Interviewer: The target is a DUF433 domain-containing protein from a Hyphomicrobiales bacterium. Its site combines a helical surface with loops near both ends of the chain, and the binder is an antibody Fv.

The target sequence: MRLKKPGRPAALPQIVSNPGVMGGMWVLQGTRVPADTVLAEVQAGTSEAEIHRSYPSLPPRSVEACLLWESLGRP

The starting design: VH: EVKLQQSGAELVKPGASVKLSCTASGFTSTNAFMHWVKQRPGQGLEWIGRIFVRDSNTKYDPKFQGKATITVDMYSNIAYLRLTSLTSEDTAVYYCGRQELNSADILWGAGTTVTVSS VL: DIELTQSPSSVPVTLGESVSISCRSSTSLSALFGLVVLYWFLQRPGQSPQLLIYYVSDLLSGVSDRFSGSGSGTDFTLRISRVEAGDFGVYYCLQLENGIFTFGSGTKLEIK

Modelled complex:
Amino acid sequence: MRLKKPGRPAALPQIVSNPGVMGGMWVLQGTRVPADTVLAEVQAGTSEAEIHRSYPSLPPRSVEACLLWESLGRP
Amino acid sequence: EVKLQQSGAELVKPGASVKLSCTASGFTSTNAFMHWVKQRPGQGLEWIGRIFVRDSNTKYDPKFQGKATITVDMYSNIAYLRLTSLTSEDTAVYYCGRQELNSADILWGAGTTVTVSS
Amino acid sequence: DIELTQSPSSVPVTLGESVSISCRSSTSLSALFGLVVLYWFLQRPGQSPQLLIYYVSDLLSGVSDRFSGSGSGTDFTLRISRVEAGDFGVYYCLQLENGIFTFGSGTKLEIK
Repeated sequence: MRLKKPGRPAALPQIVSNPGVMGGMWVLQGTRVPADTVLAEVQAGTSEAEIHRSYPSLPPRSVEACLLWESLGRP
Repeated sequence: EVKLQQSGAELVKPGASVKLSCTASGFTSTNAFMHWVKQRPGQGLEWIGRIFVRDSNTKYDPKFQGKATITVDMYSNIAYLRLTSLTSEDTAVYYCGRQELNSADILWGAGTTVTVSS
Repeated sequence: DIELTQSPSSVPVTLGESVSISCRSSTSLSALFGLVVLYWFLQRPGQSPQLLIYYVSDLLSGVSDRFSGSGSGTDFTLRISRVEAGDFGVYYCLQLENGIFTFGSGTKLEIK
């Protein structure tokens, strides 16, 4: 018998678009780092650790958030 | 508590149209996709399409182009699936699924049965 | 235009046995940016689908570690160790790419 099921996975950082931030580009919420910038680093072979060193404002799991965002077809 | 409530079963005649609804409650964000999936009796799952709640952007499987229309009211958080020109091939259970933009998880409704009978 | 073909289509299994279910893509699934969004779902009789595994191999929180996923390219596998009564139903792989879902053909796990 199970006492309590664990909850669903913790939410990833949000990717948002606001007209006053980077001209409406999709950025990691709370930063000025575009999701496309993170994806370009991944495509270039940059490690997640190196990406976080280059863009220290990125919340944890920002690379995963951007990868999923790309897979969802870029709203 | 988060949940998806789907509308009740439908018994409809060939040639008619039907509009199914899927109400998302307990969610605070419009940054989500609502998906629709078809399952004929004894058969597998088929993706119909999806809509982004915030801007109503849609994508469909080509075989449902012209058959299905997905809409959403982002203020009430209700997604709809309209099926037209119904035939016996449309007899199925229709599931809605919600996927938040920031989550790999997918939450599914309990399904709505549509029966097309002459 | 990806097709996901599962094999076997049905497998009878005795409680406590281990089983593997295959999902094969008609084309190599893109590891776009190093991520393949390949899910595994269980649909028990009369129920909606239940997510087990995402990103090929990552267990959803609360899913038993008796489930494991693996694979790349065109070939993906779901393994279930020590099958329990709650594991019976139909298993689907599902691929998400460019906003499009593609369901596998399904594998029915049934009691032997």

How should I read the results?

Designer: Every structure and every change in binding here is a computational prediction, not a measurement. Antibody residues carry H: for heavy or L: for light, numbered sequentially along each chain. Residues without a prefix are the target's.

Interviewer: I'm curious whether L:L35F, in CDR-L1, leaves the target bound more firmly than the starting design does.

Designer: Yes, more firmly, as predicted. L:Leu35 rests against Leu67, while the phenylalanine reaches both Leu67 and Leu68. The larger ring probably covers more of this hydrophobic helix surface. The variant becomes the baseline, the design on which the next step builds.

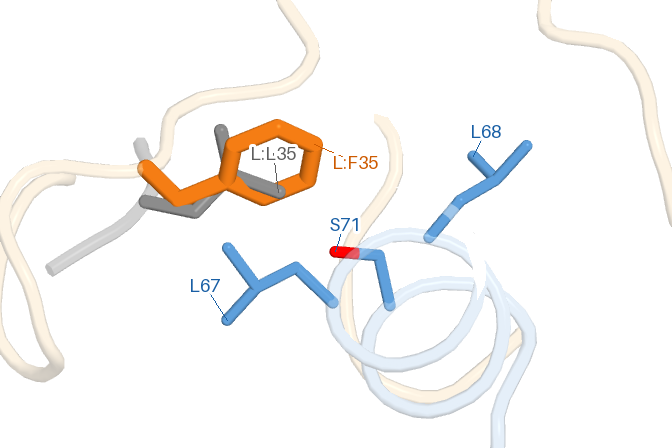
L:L35F beside the target's Leu67, Leu68 and Ser71, with the old side chain gray, the new one orange and target residues blue. Only one of the repeated predictions is pictured each time, with dashes for its possible hydrogen bonds; the description keeps to bonds found in a majority of the models.

Interviewer: Is the L:S61V variant a stronger binder?

Designer: No, it's predicted to be weaker. In CDR-L2, L:Ser61 only grazes Gly7 and Arg8, whereas valine lies against both and Pro9. H:Ala104 and L:Tyr54 also gain hydrogen bonds to that loop's backbone. These added contacts don't explain the decline. The serine stays.

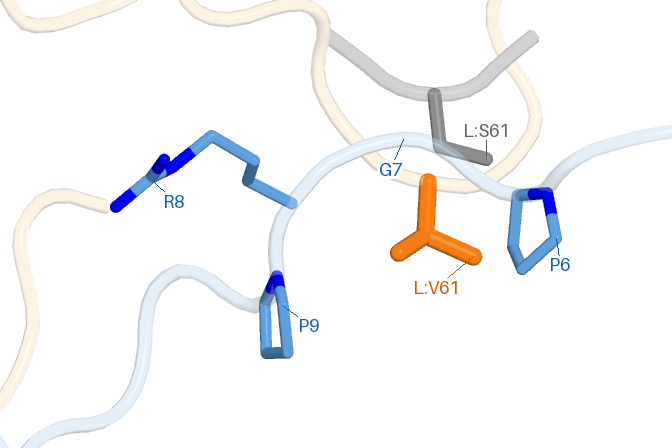
L:S61V beside the target's Pro6, Gly7, Arg8 and Pro9.

Interviewer: Will the target be bound less tightly after H:R54Y?

Designer: No, about equally tightly in the model. H:Arg54, in CDR-H2, touches Ser17 and hydrogen-bonds to its backbone. Tyrosine gives that up and leans on Trp26, apparently trading a polar contact for an aromatic one of similar worth. The baseline keeps arginine.

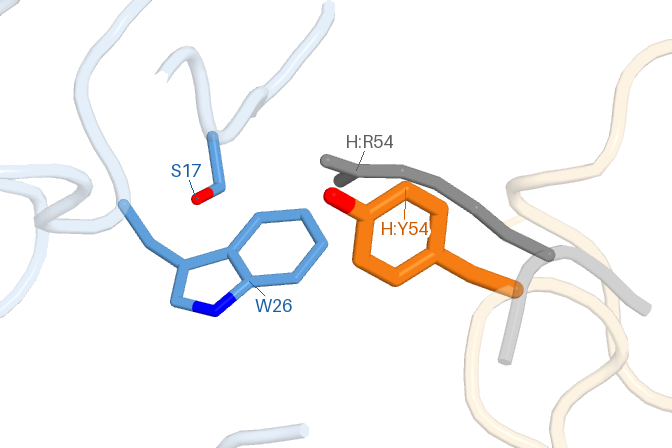
H:R54Y with the target's Ser17 and Trp26.

Interviewer: How would L:F101L change the interaction with the target?

Designer: It's predicted to strengthen it. Neither side chain at this CDR-L3 position keeps a lasting contact with the target, but elsewhere L:Leu51 now meets Pro9 and L:Leu60 meets Gly7. The effect may be indirect, with the smaller residue letting the antibody settle differently. This replacement joins the baseline.

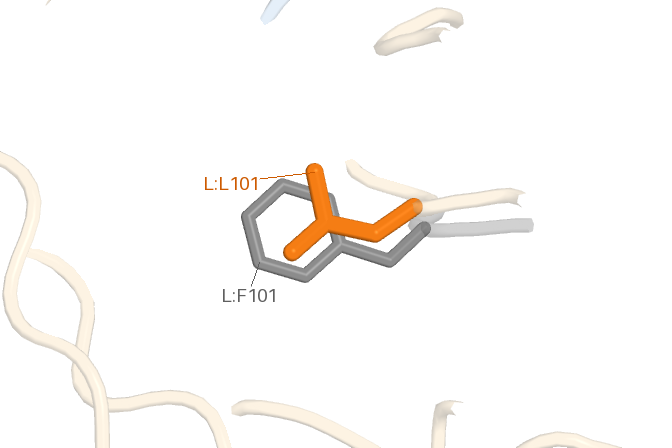
L:F101L, with no target residue near enough to be drawn.

Interviewer: Does H:N31K leave the target held more firmly than the baseline does?

Designer: No, less firmly, by the prediction. H:Asn31, in CDR-H1, sits against Trp26, while lysine hydrogen-bonds to Gln14 instead. H:Gln99 also loses Leu72, H:Leu101 loses Trp69, and L:Leu51 loses Pro9. The new polar bond seems a poor return for that packing, so asparagine stays.

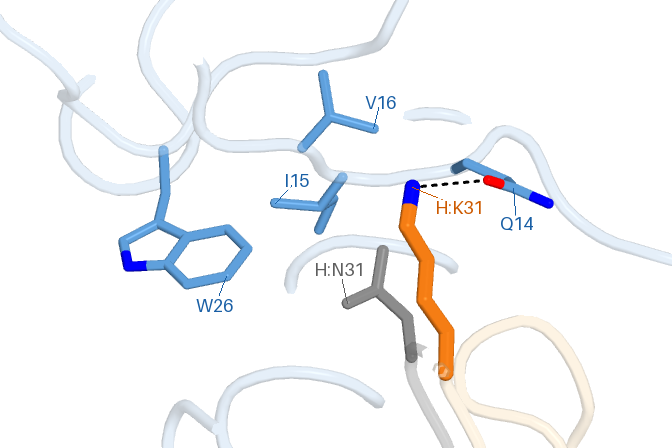
H:N31K among the target's Gln14, Ile15, Val16 and Trp26.

Interviewer: Is the H:L101F variant a stronger binder?

Designer: No, it's expected to bind about as well. H:Leu101, in CDR-H3, nestles against Trp26, Trp69 and Pro75, and phenylalanine adds Ile15 and Leu72. However, H:Phe33 leaves Pro75, L:Leu51 leaves Pro9, and the H:Asn102 side chain loses its hydrogen bond to the Leu12 backbone. Gains and losses plausibly cancel, and leucine remains.

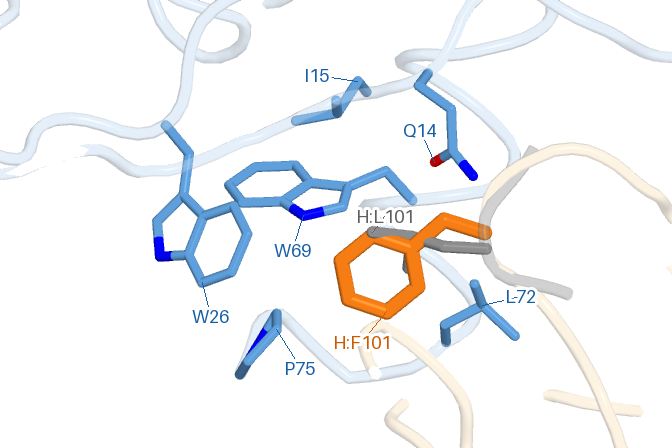
H:L101F with the target's Gln14, Ile15, Trp26, Trp69, Leu72 and Pro75.

Interviewer: Will the target be bound less tightly after H:Q99T, L:L32K and L:F33H together?

Designer: No, more tightly in the model. In CDR-H3, threonine keeps the glutamine's contact with Leu72. In CDR-L1, L:Lys32 only brushes Gln43, where leucine rested. L:His33 retains Val42 but gives up the phenylalanine's reach to Leu39, Gln43, Leu67 and Glu70.

Elsewhere, H:Phe33 gains Gly73 and L:Val37 gains Leu68 and Ser71, while some contacts with Arg8, Pro9 and Leu12 lapse. A better seat around Leu68 to Gly73 may outweigh the losses, but no single replacement can take the credit. All three enter the baseline.

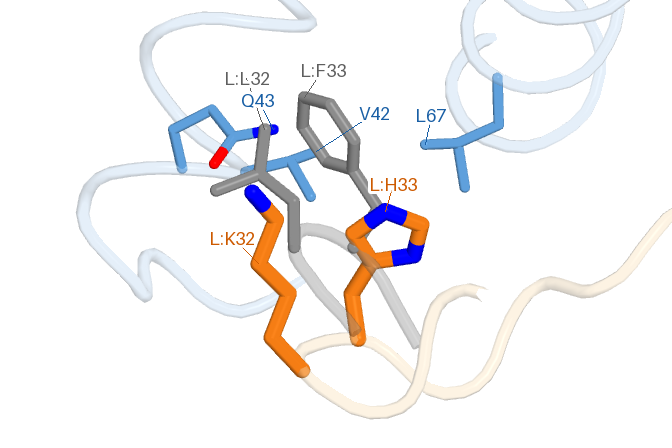
L:F33H and L:L32K near the target's Val42, Gln43 and Leu67, with the old binder laid onto the new pose.

Interviewer: How would H:S103N change the interaction?

Designer: It likely wouldn't change it, going by the prediction. H:Ser103, in CDR-H3, hardly reaches Pro9, Leu68 and Leu72. Asparagine settles on Pro9 and hydrogen-bonds to its backbone, while H:Asn102 regains its side-chain bond to Leu12 and L:Leu60 regains Arg8. Polar groups must shed water to pair up, which may offset the gain. The baseline keeps serine.

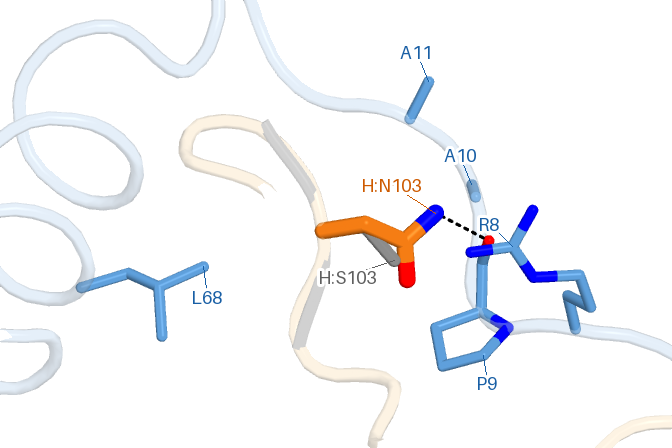
H:S103N with the target's Arg8, Pro9, Ala10, Ala11 and Leu68.

Interviewer: I'm curious whether combining H:N31S, H:D105E and L:L60M gives a firmer hold than the baseline.

Designer: No, the computed hold is less firm. H:Ser31 keeps little of the asparagine's contact with Trp26. H:Glu105, in CDR-H3, preserves the aspartate's salt bridge to Arg8 but loses Pro9. In CDR-L2, L:Leu60 lies along Pro6, Gly7 and Pro9, whereas methionine merely skims Gly7 and Arg8. Although H:Leu101 gains Leu72, thinner packing is a plausible cause. The effects can't be separated, and none of the replacements is kept.

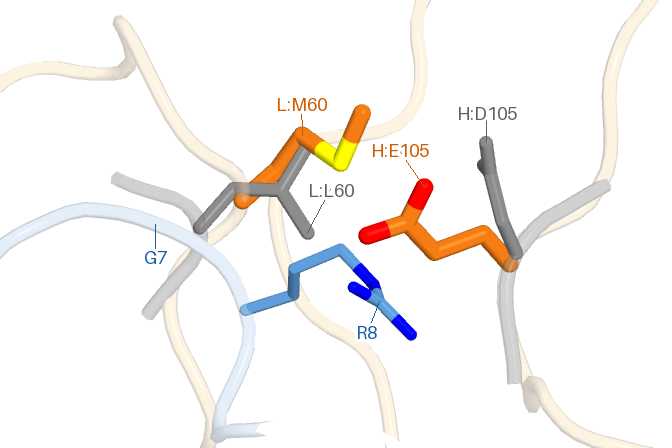
L:L60M and H:D105E near the target's Gly7 and Arg8, with the old binder superimposed on the new pose.

Interviewer: Is the H:F33P variant a stronger binder?

Designer: No, it's modelled as a weaker one. H:Phe33, in CDR-H1, spans Leu72, Gly73 and Pro75, and proline reaches only Pro75. H:Phe52 picks up Gly73, but both it and H:Asn31 lose Trp26, and H:Arg54 loses its bond to Ser17. The ring probably supports its neighbours' contacts as well as making its own, and it stays.

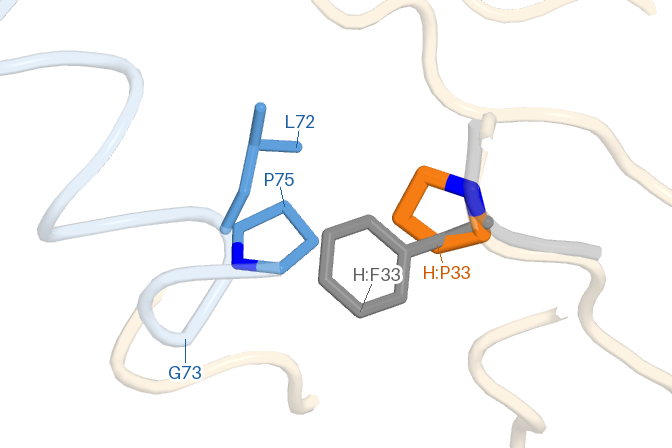
H:F33P beside the target's Leu72, Gly73 and Pro75.

Interviewer: Will the target be bound less tightly after H:D105G?

Designer: No, about equally tightly, as computed. H:Asp105 touches Arg8 and Pro9 and forms the salt bridge with Arg8, while glycine scarcely meets Pro9. Meanwhile H:Ala104 gains Pro9 and L:Leu60 gains Arg8. Either the charge pair is worth little or the new packing compensates for it. The baseline retains aspartate.

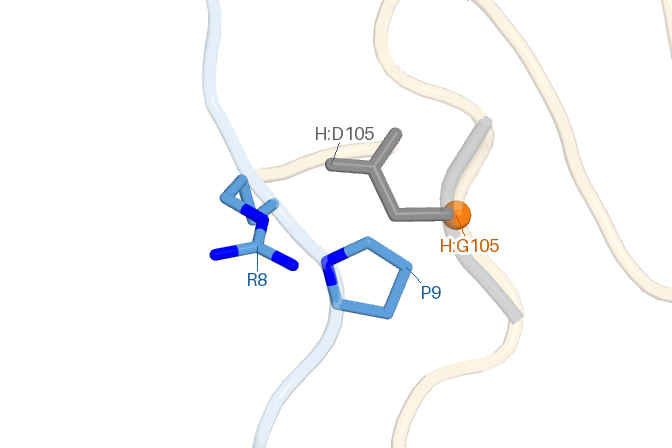
H:D105G with the target's Arg8 and Pro9.

Interviewer: How would H:F33V change the interaction?

Designer: It would weaken it, the model predicts. Where phenylalanine covers Leu72, Gly73 and Pro75, valine makes no stable contact. H:Asn31 and H:Leu101 also come away from Trp26, and H:Thr99 from Leu72. Taken with the proline result, this suggests that a nonpolar side chain here also needs size and reach. Phenylalanine remains.

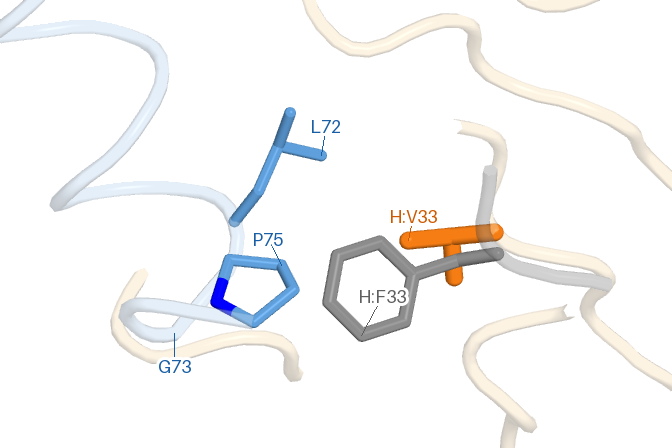
H:F33V beside the target's Leu72, Gly73 and Pro75.

Interviewer: Does a step combining H:T99Y, H:S103W and L:F35M leave the target bound more firmly?

Designer: No, far less firmly in the prediction. H:Tyr99 touches Leu72 as threonine does, and L:Met35 keeps the phenylalanine's partners, Leu67 and Leu68. H:Trp103 leans on Arg8 in place of the serine's faint contacts. L:His33 gains Leu67 and L:Val37 loses Ser71. Such modest changes don't explain so large a drop. Bulky rings may crowd CDR-H3, but no replacement is isolated here. The baseline stands.

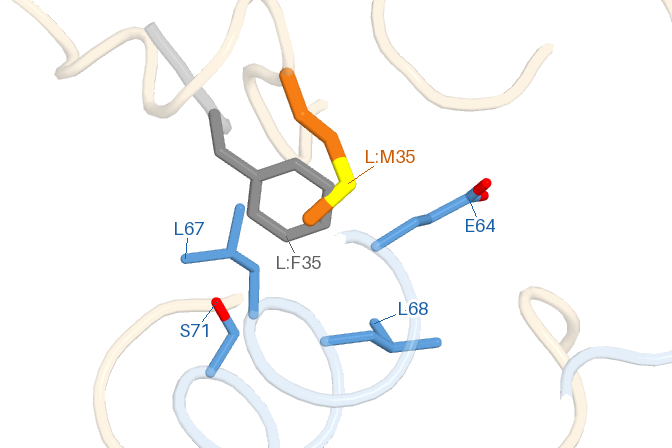
L:F35M with the target's Glu64, Leu67, Leu68 and Ser71.

Interviewer: Is the L:L96I variant a stronger binder?

Designer: No, it's predicted to bind about as well. Both isomers touch Leu72 from CDR-L3, so either hydrophobic shape seems to serve. H:Ala104 gains Pro9 and L:Leu60 gains Arg8, without evident benefit. Leucine is retained.

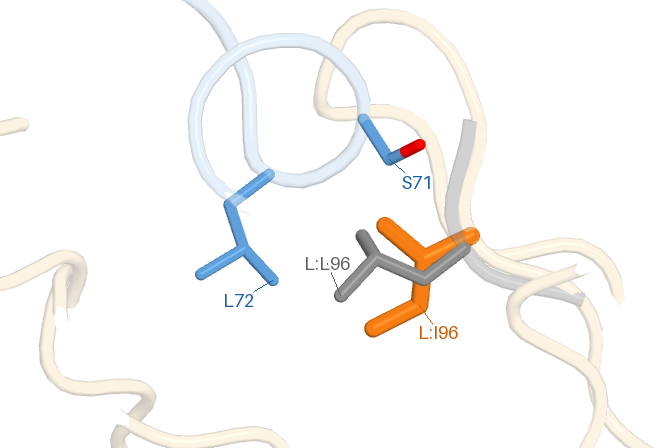
L:L96I beside the target's Ser71 and Leu72.

Interviewer: Will the target be bound less tightly after L:G99F?

Designer: Yes, far less tightly, as modelled. L:Gly99, in CDR-L3, makes a main-chain hydrogen bond with the backbone of Ser71. Phenylalanine's main chain bonds with Leu72 instead, the residue presses on Leu72 and Gly73, and the whole pose moves. H:Phe33 loses those same residues and H:Asn31 loses Trp26, though H:Asn102, L:Lys32 and L:His33 gain contacts. There is probably no room for a ring in the baseline pose, so glycine stays.

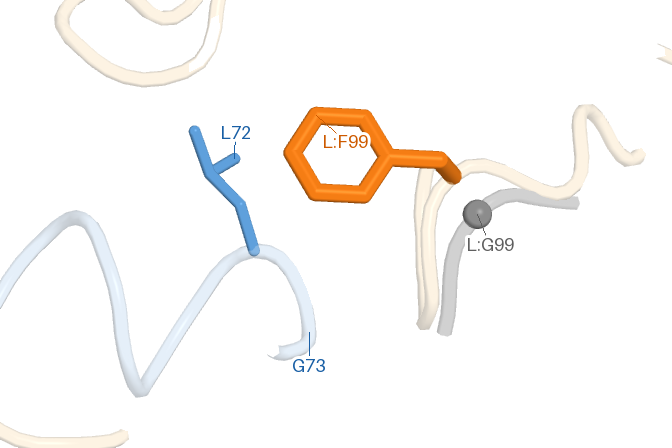
L:G99F near the target's Leu72 and Gly73, with the old binder laid onto the new pose.

Interviewer: How would H:L101V, H:N102Q and L:S61M together change the interaction?

Designer: They're expected to weaken it. H:Val101 keeps Trp26 and Pro75 but loses Trp69. H:Asn102 pairs backbone to backbone with Leu12 and touches Leu12 and Gln14, whereas glutamine bonds to the backbones of Pro13 and Ile15 and rests on Gln14 and Ile15. L:Ser61 has a main-chain bond with Gly7 in this baseline, and methionine holds no lasting contact.

The antibody also repositions, gaining contacts such as H:Ala104 with Gly7 while H:Phe33 loses Leu72 and H:Phe52 loses Trp26. Lost hydrophobic packing may be the cost, though it can't be pinned on one replacement. None is carried forward.

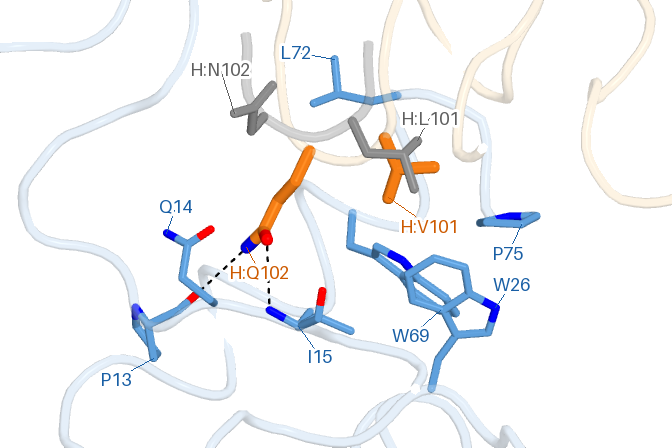
H:N102Q and H:L101V among the target's Pro13, Gln14, Ile15, Trp26, Trp69, Leu72 and Pro75, with the old binder superimposed on the new pose.

Interviewer: Which design comes out best overall?

Designer: The one carrying H:Q99T, L:L32K, L:F33H, L:L35F and L:F101L. It's predicted to bind far better than the start, and its interface is modelled with confidence.

Its sequence: VH: EVKLQQSGAELVKPGASVKLSCTASGFTSTNAFMHWVKQRPGQGLEWIGRIFVRDSNTKYDPKFQGKATITVDMYSNIAYLRLTSLTSEDTAVYYCGRTELNSADILWGAGTTVTVSS VL: DIELTQSPSSVPVTLGESVSISCRSSTSLSAKHGFVVLYWFLQRPGQSPQLLIYYVSDLLSGVSDRFSGSGSGTDFTLRISRVEAGDFGVYYCLQLENGILTFGSGTKLEIK

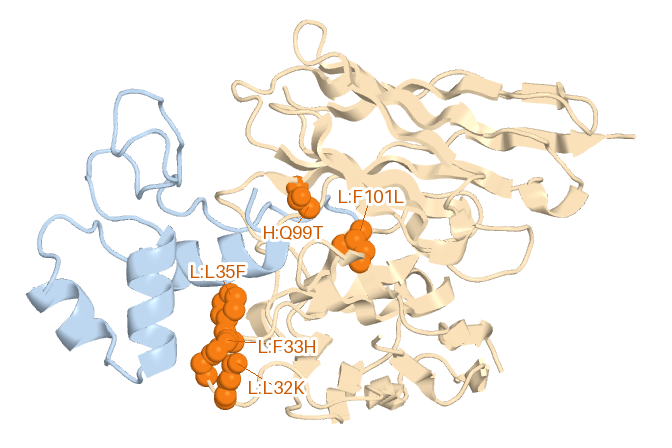
The whole final complex, with the target pale blue, the binder pale orange and side chains that differ from the start as orange spheres.

Interviewer: So what does this target want from a binder?

Designer: The predictions favor well-fitted hydrophobic cover. That means an aromatic ring at L:35 over Leu67 and Leu68, another at H:33 over Leu72, Gly73 and Pro75, and leucine or phenylalanine at H:101 against Trp26 and Trp69. Leucine or isoleucine serves at L:96, and leucine is preferred to phenylalanine at L:101, outside the contact surface. H:Thr99, L:Lys32 and L:His33 are favored as a set.

Around that core, the favored design keeps H:Asn31 on Trp26 and L:Leu60 along the Pro6 to Pro9 loop, with main-chain bonds from L:Asn98 and L:Gly99 to Ser71, H:Asn102 to Leu12, and L:Ser61 to Gly7. The salt bridge to Arg8 appears dispensable.

The predictions argue against shrinking H:Phe33, putting a ring at L:99, lysine at H:31 or valine at L:61, and against new contacts that come at the expense of packing around Trp26 and Leu72.